# Designing a minibinder against MinC

The target is the septum site-determining protein MinC from Clostridia, which helps control where a bacterial cell divides. Its binding site is a largely hydrophobic patch of strands, bordered by loops that carry several acidic residues.

Target sequence: MGKERGNPQHRWLSSANELVDDNTILIQRTLRSGQRVHYDGNIVIIGDINPGAEVVATGNIIVMGAVRGVVHAGASGNEKAMVLAFRLEPTQLRIAGHITRPPDEQSSKPEQPEVARIKNGVVTIEIFNGERQG

Starting binder, 91 residues: RTKKDEIVRKKFKEMLKDVKQILKEHEDDEDDTGLTASLEKLGEKVKKNSDKSVKLLFDFFKEQYDKRDTVEDKKDVLEFMAFVIESLLNN

Predicted structure:
Amino acid sequence: MGKERGNPQHRWLSSANELVDDNTILIQRTLRSGQRVHYDGNIVIIGDINPGAEVVATGNIIVMGAVRGVVHAGASGNEKAMVLAFRLEPTQLRIAGHITRPPDEQSSKPEQPEVARIKNGVVTIEIFNGERQG
Amino acid sequence: RTKKDEIVRKKFKEMLKDVKQILKEHEDDEDDTGLTASLEKLGEKVKKNSDKSVKLLFDFFKEQYDKRDTVEDKKDVLEFMAFVIESLLNN
């Protein structure tokens, strides 16, 4: 019964948290400089991850907005973890033990969803356009 | 997995099924009229019968859908919505 201190509200910004699944937390807010979220599972953020903020998940990280801070999916070594966002402009992106550089081609294009995952041992960022919908 | 989590998962599974059905029903549409009507009908269902997290996710994607200009881009939003829901259900 001596729990409470291990619950999500000691993991920064937990007041708006929602449990979606056994190991998924939903955070409805933008994360700002100095804020850090760490969760053993998936993290869904409805908002942005600003520079100076950090998000670490053992599962997937799904950002309904722009990633401009530090994100680490699959932090326990899960190389199948993904980072999904409407714009991936991270200062650092890591999946399991693999780190990638921030992209330099940030255009003012309309928001298009992007997926980061490991392909052939390399973190790869791709625009999500629906598969063969064409 | 708690009883509450199972209820929420069921609602996400229902929404996923509905989104995929909408995409299939309007696969060949040349404009967004039917697609939008179907999505708005889903929105009414979600508003009345779903938990907070399901409503928040739907509302976000509806907003993204409304911001797109072409039927192709609107369909892409719904396909990404399905992908996100699947990712949440399959972890």

At the start, binder helices 3 and 4 cover the hydrophobic patch, including target Ile62, Met64, Leu84, Phe86 and Phe128. Helix 1 lies beside an acidic loop containing target Asp21 and Asp22.

All structures and binding outcomes here come from computational prediction rather than measurement. Each round edits the best binder so far, called the parent sequence, and is compared with it. Target residues are labelled as such, and all others belong to the binder.

## Round 1

Q: Compared with the parent sequence, does the version with D5R and V84F have improved predicted binding?

A: No, predicted binding declines, and the parent sequence stays. Asp5 in helix 1 lies against target Asp21, while Val84 in helix 4 rests on target Ile62 and Met64. The variant cannot be placed reliably, so its contacts are unknown. Phenylalanine may crowd the patch, but either edit could be responsible.

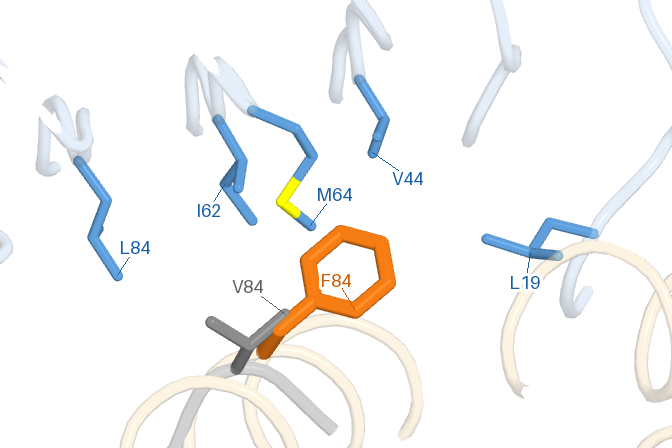
V84F near target Ile62, Met64 and Leu84, with the old side chain gray, the new one orange and target residues blue. In every panel, a dashed line is a polar contact in that particular model; only those that persist from model to model count as bonds in the text.

## Round 2

Q: Assume D5G is introduced. Is binding predicted to drop?

A: No, it is predicted to rise sharply, and D5G is carried forward. Asp5 holds a negative charge close to target Asp22. Gly5 removes that charge and makes a backbone-to-backbone hydrogen bond with target Val20. Arg1 gains a salt bridge to target Asp21, and Thr2 gains hydrogen bonds to target Asp22. Less repulsion and less bulk probably let helix 1 settle against the loop.

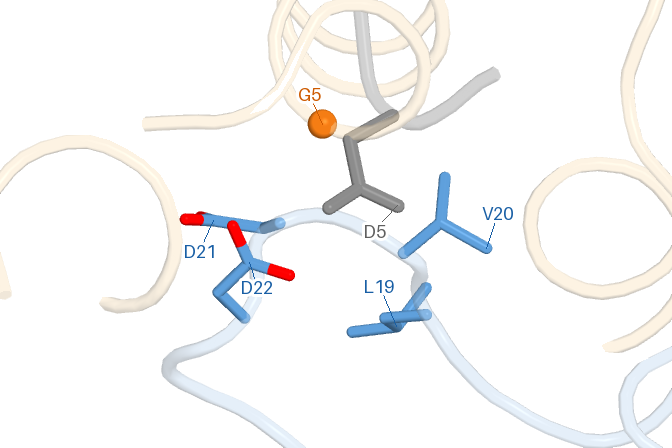
D5G beside target Val20, Asp21 and Asp22.

## Round 3

Q: True or false: S53Y weakens predicted binding.

A: True, it weakens, and the edit is dropped. Ser53 in helix 3 touches target Leu19. Tyr53 instead meets target Glu18 and Val20, hydrogen bonding to the glutamate, while Arg1 loses its salt bridge to target Asp21. The large ring may disturb the fit along this loop.

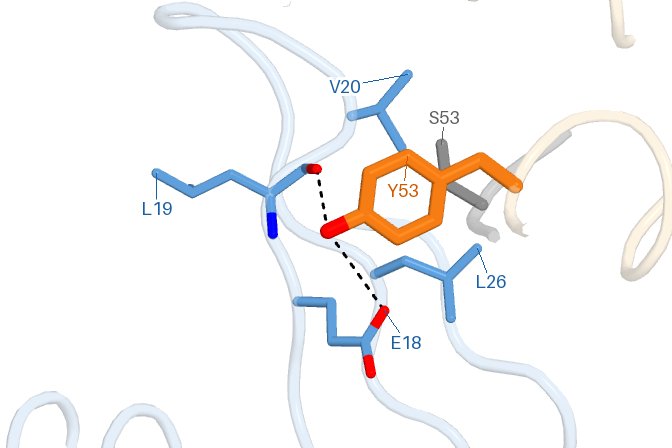
S53Y with target Glu18, Leu19 and Val20.

## Round 4

Q: After E79D, does predicted binding go down?

A: Yes, it goes down, so Glu79 stays. This helix 4 residue lies against target Phe128 and Gly130. Aspartate keeps the charge but is one carbon shorter and reaches only the phenylalanine, which may account for the decline in this parent sequence.

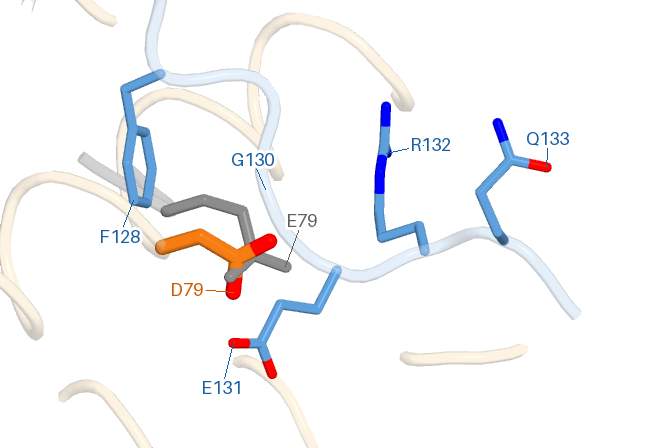
E79D near target Phe128, Gly130 and Glu131.

## Round 5

Q: Does the V8I version improve on the predicted binding of the parent sequence?

A: No, the two are on a par, and Val8 stays. Either side chain reaches from helix 1 to target Val20. Lys52 gains contact with target Glu18, and Leu88 trades target Ile62 for target Val20, with no evident net benefit.

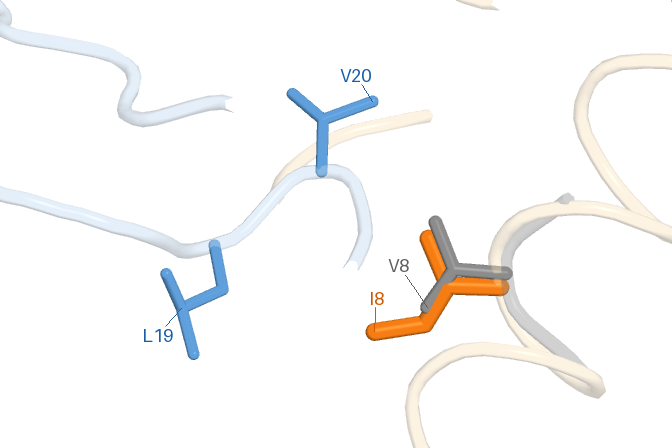
V8I beside target Leu19 and Val20.

## Round 6

Q: Suppose G5V and S53V are introduced together. Is binding predicted to drop?

A: Yes, it is predicted to drop steeply, and neither edit is kept. Val53 touches target Leu19 as serine does. Val5 meets target Asp22 but lacks glycine's backbone bond to target Val20. Arg1's salt bridge and Thr2's backbone bond to the loop also disappear. This suggests crowding at position 5, though the edits are not tested separately.

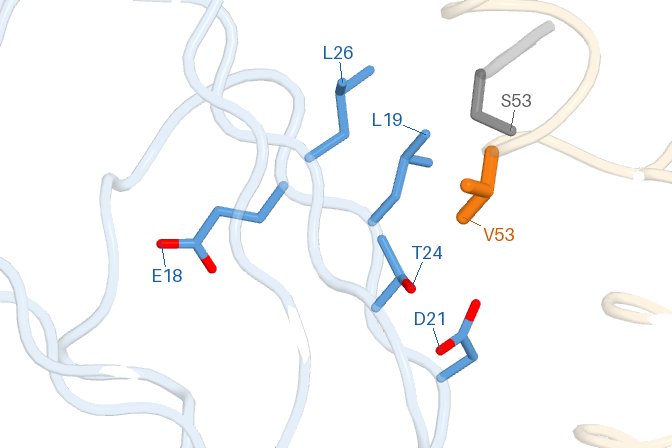
S53V with target Glu18, Leu19 and Leu26.

## Round 7

Q: True or false: E79V makes a weaker binder in the prediction.

A: True, it is predicted to be weaker, and Glu79 stays. Valine keeps the contact with target Phe128 but misses target Gly130, as aspartate does. A short hydrophobic side chain apparently cannot stand in for glutamate here.

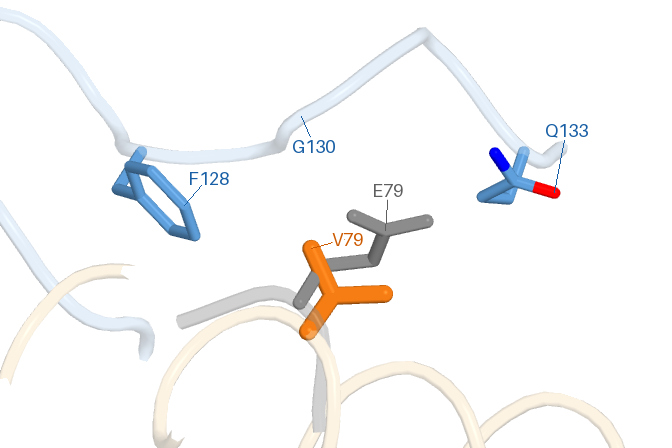
E79V near target Phe128, Gly130 and Gln133.

## Round 8

Q: After Q64F, does modelled binding go down?

A: No, it stays level, and the parent sequence is unchanged. Gln64 in helix 3 rests on target Phe86. Phenylalanine keeps that contact and also reaches target Glu111, but a charged loop residue probably offers little to a nonpolar ring.

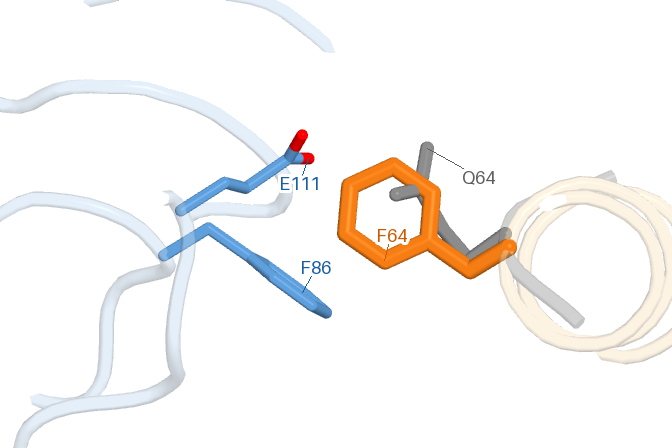
Q64F beside target Phe86 and Glu111.

## Round 9

Q: Against the parent sequence, does F60Y improve predicted binding?

A: No, predicted binding declines, and the edit is dropped. Phe60 in helix 3 sits against target Met64 and Phe86. Tyrosine keeps both and adds target Ile46, while Leu88 loses target Ile62. The added hydroxyl finds no hydrogen bond on the target, so burying it among hydrophobic residues may be costly.

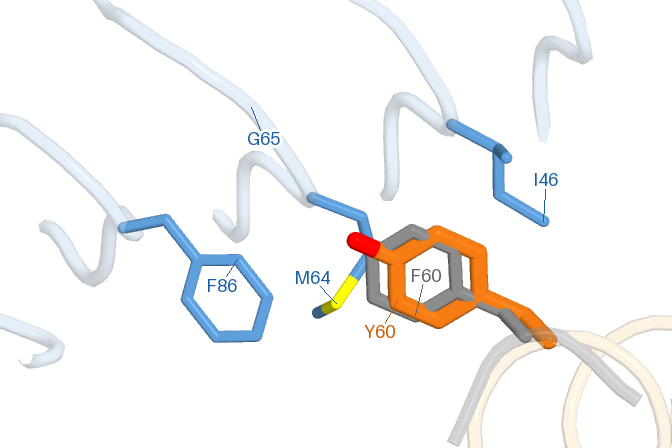
F60Y among target Ile46, Met64 and Phe86.

## Round 10

Q: Assume K52L and F80M are both made. Is binding predicted to drop?

A: Yes, a large drop is predicted, and both are discarded. In helix 3, Leu52 exchanges lysine's hydrogen bond to target Asn17 for contact with target Leu19. In helix 4, Met80 retains phenylalanine's partners, target Leu84, Phe86, Pro113 and Phe128, although Glu79 loses the last of these. A flexible chain may fill this pocket less well than a ring, but the effect of each edit is unresolved.

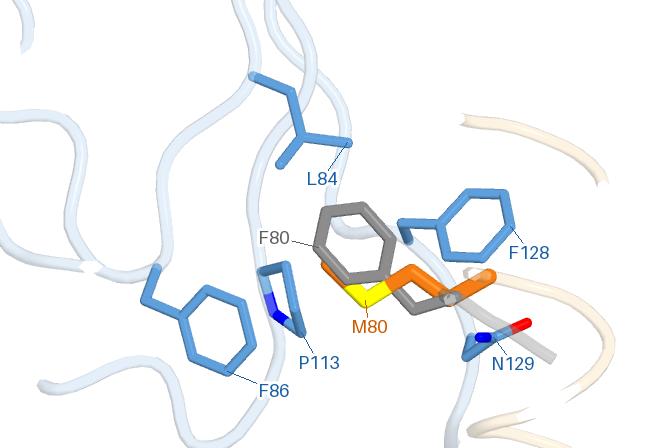
F80M among target Leu84, Phe86, Pro113 and Phe128.

## Round 11

Q: True or false: K52N with R68Y weakens predicted binding.

A: True, it weakens, and neither edit is kept. The hydrogen bond from position 52 moves from target Asn17 to target Glu18. Arg68, in a binder loop, only grazes target Phe86 and Glu111, whereas Tyr68 bonds to that glutamate's backbone. Arg1 gains a backbone bond to target Asp22, and Leu88 loses target Ile62. These mixed changes do not clearly explain the result.

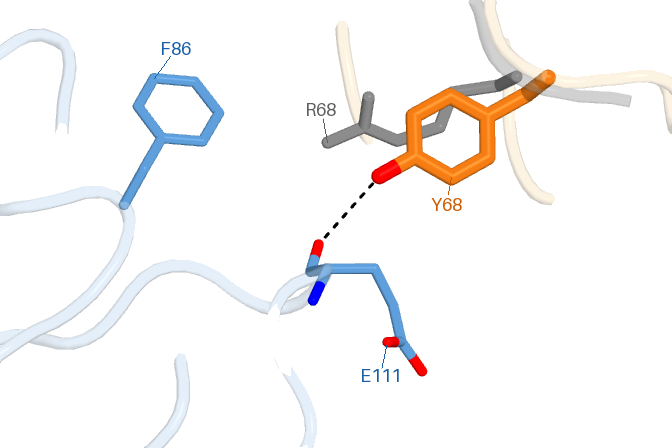
R68Y beside target Phe86 and Glu111.

## Round 12

Q: After F12E and K52H, does predicted binding go down?

A: Yes, it goes far down, and the parent sequence stays. Phe12 in helix 1 covers target Leu19, but Glu12 makes no lasting contact. His52 loses the bond to target Asn17 and only brushes target Gln28. The binder shifts, and Arg1, Thr2 and Glu79 lose contacts. Replacing a hydrophobic ring with a negative charge near an acidic loop is a plausible cause, though K52H may contribute.

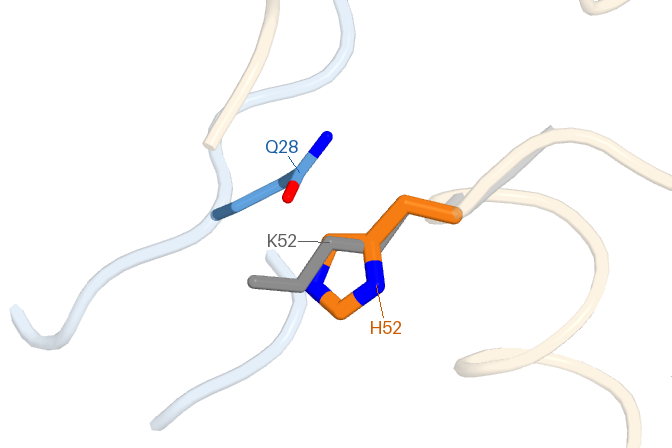
K52H near target Gln28, with the old binder laid onto the new pose.

## Round 13

Q: Compared with the parent sequence, does the D76N version have improved predicted binding?

A: Yes, predicted binding improves, and D76N is carried forward. Asp76 in helix 4 only skims target Phe128, Asn129 and Gly130. Asn76 hydrogen bonds to the backbone of target Phe128 and Gly130. Asparagine is similar in size, but its neutral amide can donate hydrogen bonds as well as accept them, which probably suits this exposed backbone.

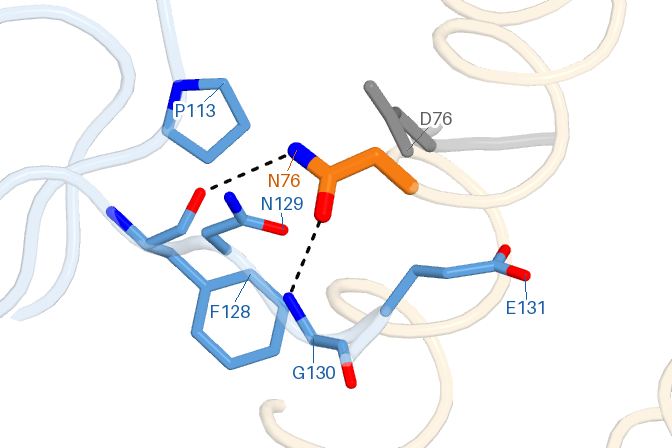
D76N beside target Phe128, Asn129 and Gly130.

## Round 14

Q: Suppose R9E and L56E are introduced. Is binding predicted to drop?

A: Yes, it is predicted to drop heavily, and both are discarded. Arg9 in helix 1 forms a salt bridge with target Asp21, while Glu9 hardly reaches target Val20. In helix 3, Glu56 replaces leucine's packing against target Gln28 with a hydrogen bond. Repulsion from the acidic loop and reduced hydrophobic packing could both contribute.

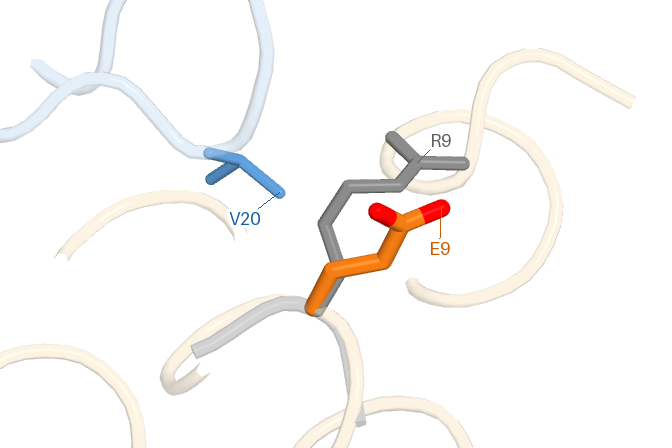
R9E near target Val20, with the old binder laid onto the new pose.

## Round 15

Q: True or false: F80I makes predicted binding weaker.

A: True, it becomes much weaker, and Phe80 stays. Isoleucine keeps target Pro113 and Phe128 but no longer reaches target Leu84 and Phe86. Asn76 also loses its bond to target Phe128, and Glu79 its contact there. This single edit suggests that hydrophobicity alone is insufficient: the pocket seems to favor a broad ring, consistent with the methionine variant in round 10.

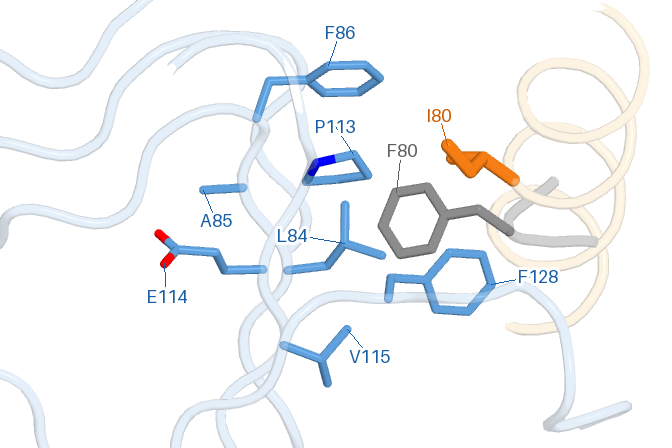
F80I among target Leu84, Phe86, Pro113 and Phe128.

## Round 16

Q: After F60A and S87V, does modelled binding go down?

A: No, it goes up, and both edits are carried forward. Ala60 gives up target Phe86, keeps target Met64 and adds target Ile46, while Val77 picks up that phenylalanine. In helix 4, Ser87 has a backbone hydrogen bond with target Asn60, whereas Val87 nestles against target Asn60, Met82 and Leu84. Alanine may ease the fit while valine extends the hydrophobic face, but neither can be credited alone.

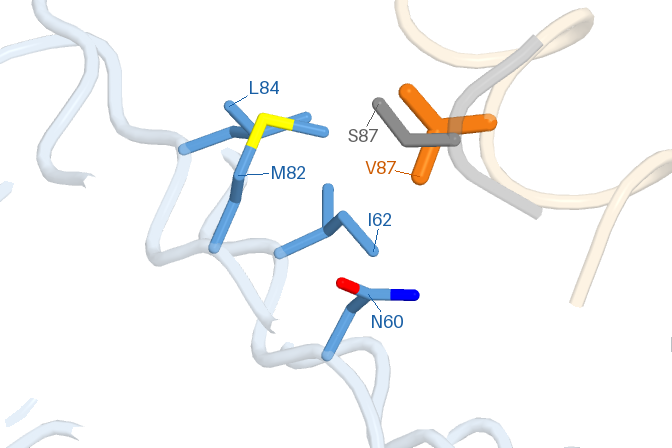
S87V with target Asn60, Ile62, Met82 and Leu84.

## Round 17

Q: Does K52S improve predicted binding over the parent sequence?

A: No, it is on a par, and Lys52 stays. In this parent sequence the lysine has no persistent target contact, and serine only brushes target Asn17. There seems to be little here to lose or gain.

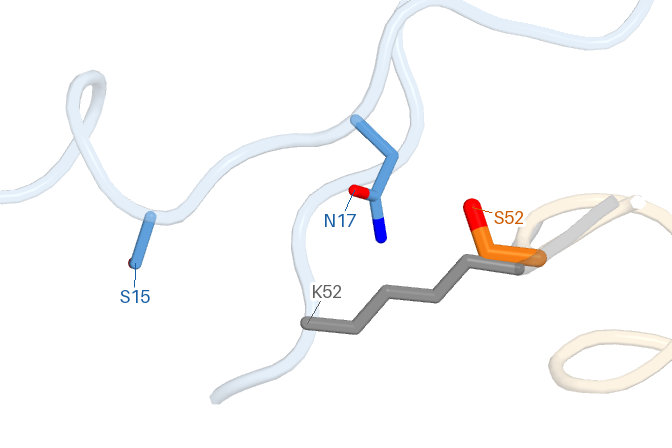
K52S near target Ser15 and Asn17.

## Round 18

Q: Assume E79D is introduced into the current parent sequence. Is binding predicted to drop?

A: No, it is predicted to stay level, and Glu79 is retained. Aspartate again keeps target Phe128 and loses target Gly130, so those contacts alone do not explain the difference from round 4. Asn76 now bonds to the same stretch of backbone, perhaps making glutamate's reach less important.

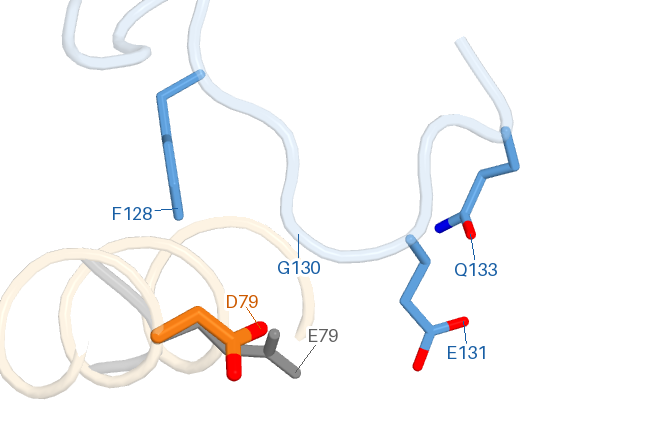
E79D near target Phe128, Gly130 and Gln133.

## Round 19

Q: True or false: D73F weakens predicted binding.

A: False; it barely shifts, and Asp73 stays. From helix 4, aspartate grazes target Glu111 and Gln112, and phenylalanine just as lightly meets target Glu111 and Pro113. Lys67 gains a salt bridge to target Glu111 and Arg68 touches target Pro110, but these peripheral contacts appear to add little.

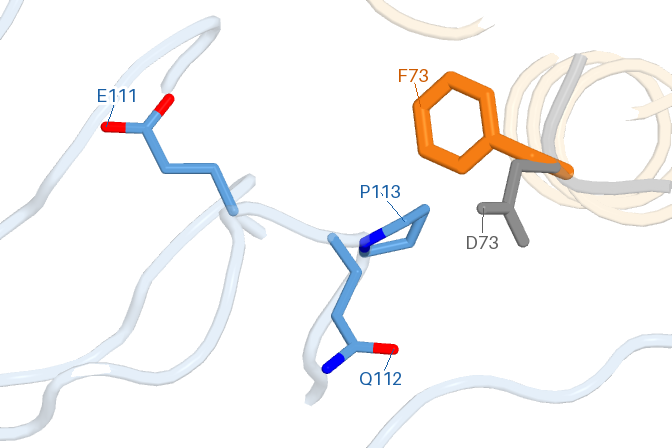
D73F beside target Glu111, Gln112 and Pro113.

## The resulting design

The best design is the one from round 16. It carries D5G, F60A, D76N and S87V, has a confidently modelled interface, and is predicted to bind far better than the start.

Final sequence: RTKKGEIVRKKFKEMLKDVKQILKEHEDDEDDTGLTASLEKLGEKVKKNSDKSVKLLFDAFKEQYDKRDTVEDKKNVLEFMAFVIEVLLNN

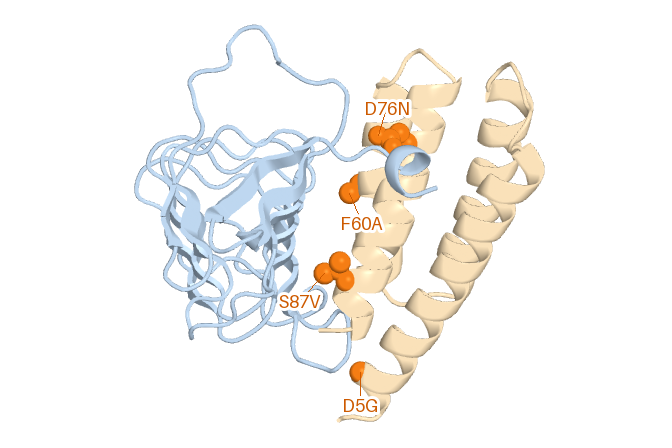
The whole final complex, with the target pale blue, the binder pale orange and side chains that differ from the start as orange spheres.

## What this target wants from a binder

The predictions favor a hydrophobic face built around an aromatic Phe80, which spans target Leu84, Phe86, Pro113 and Phe128. Phe61, Phe83, Val84 and Leu88 cover the neighboring patch. A small Ala60 and a nonpolar Val87 are favored as a pair.

At the edges, the predictions favor replacing particular acids with residues that can meet the target's backbone. Glycine suits position 5, with Thr2 bonding to target Asp22 and hydrophobic Phe12 covering target Leu19 and Val20. A neutral amide suits position 76. Glutamate is the safest residue tried at 79, although aspartate matches it in the final background.

The clearest things to avoid are isoleucine at 80 and tyrosine at 53 or 60. Paired edits also caution against methionine at 80, bulk at 5 or 84, and new negative charges at 9, 12 or 56. Larger hydrophobic side chains at 8, 64 and 73 bring no predicted gain, even when they add contacts.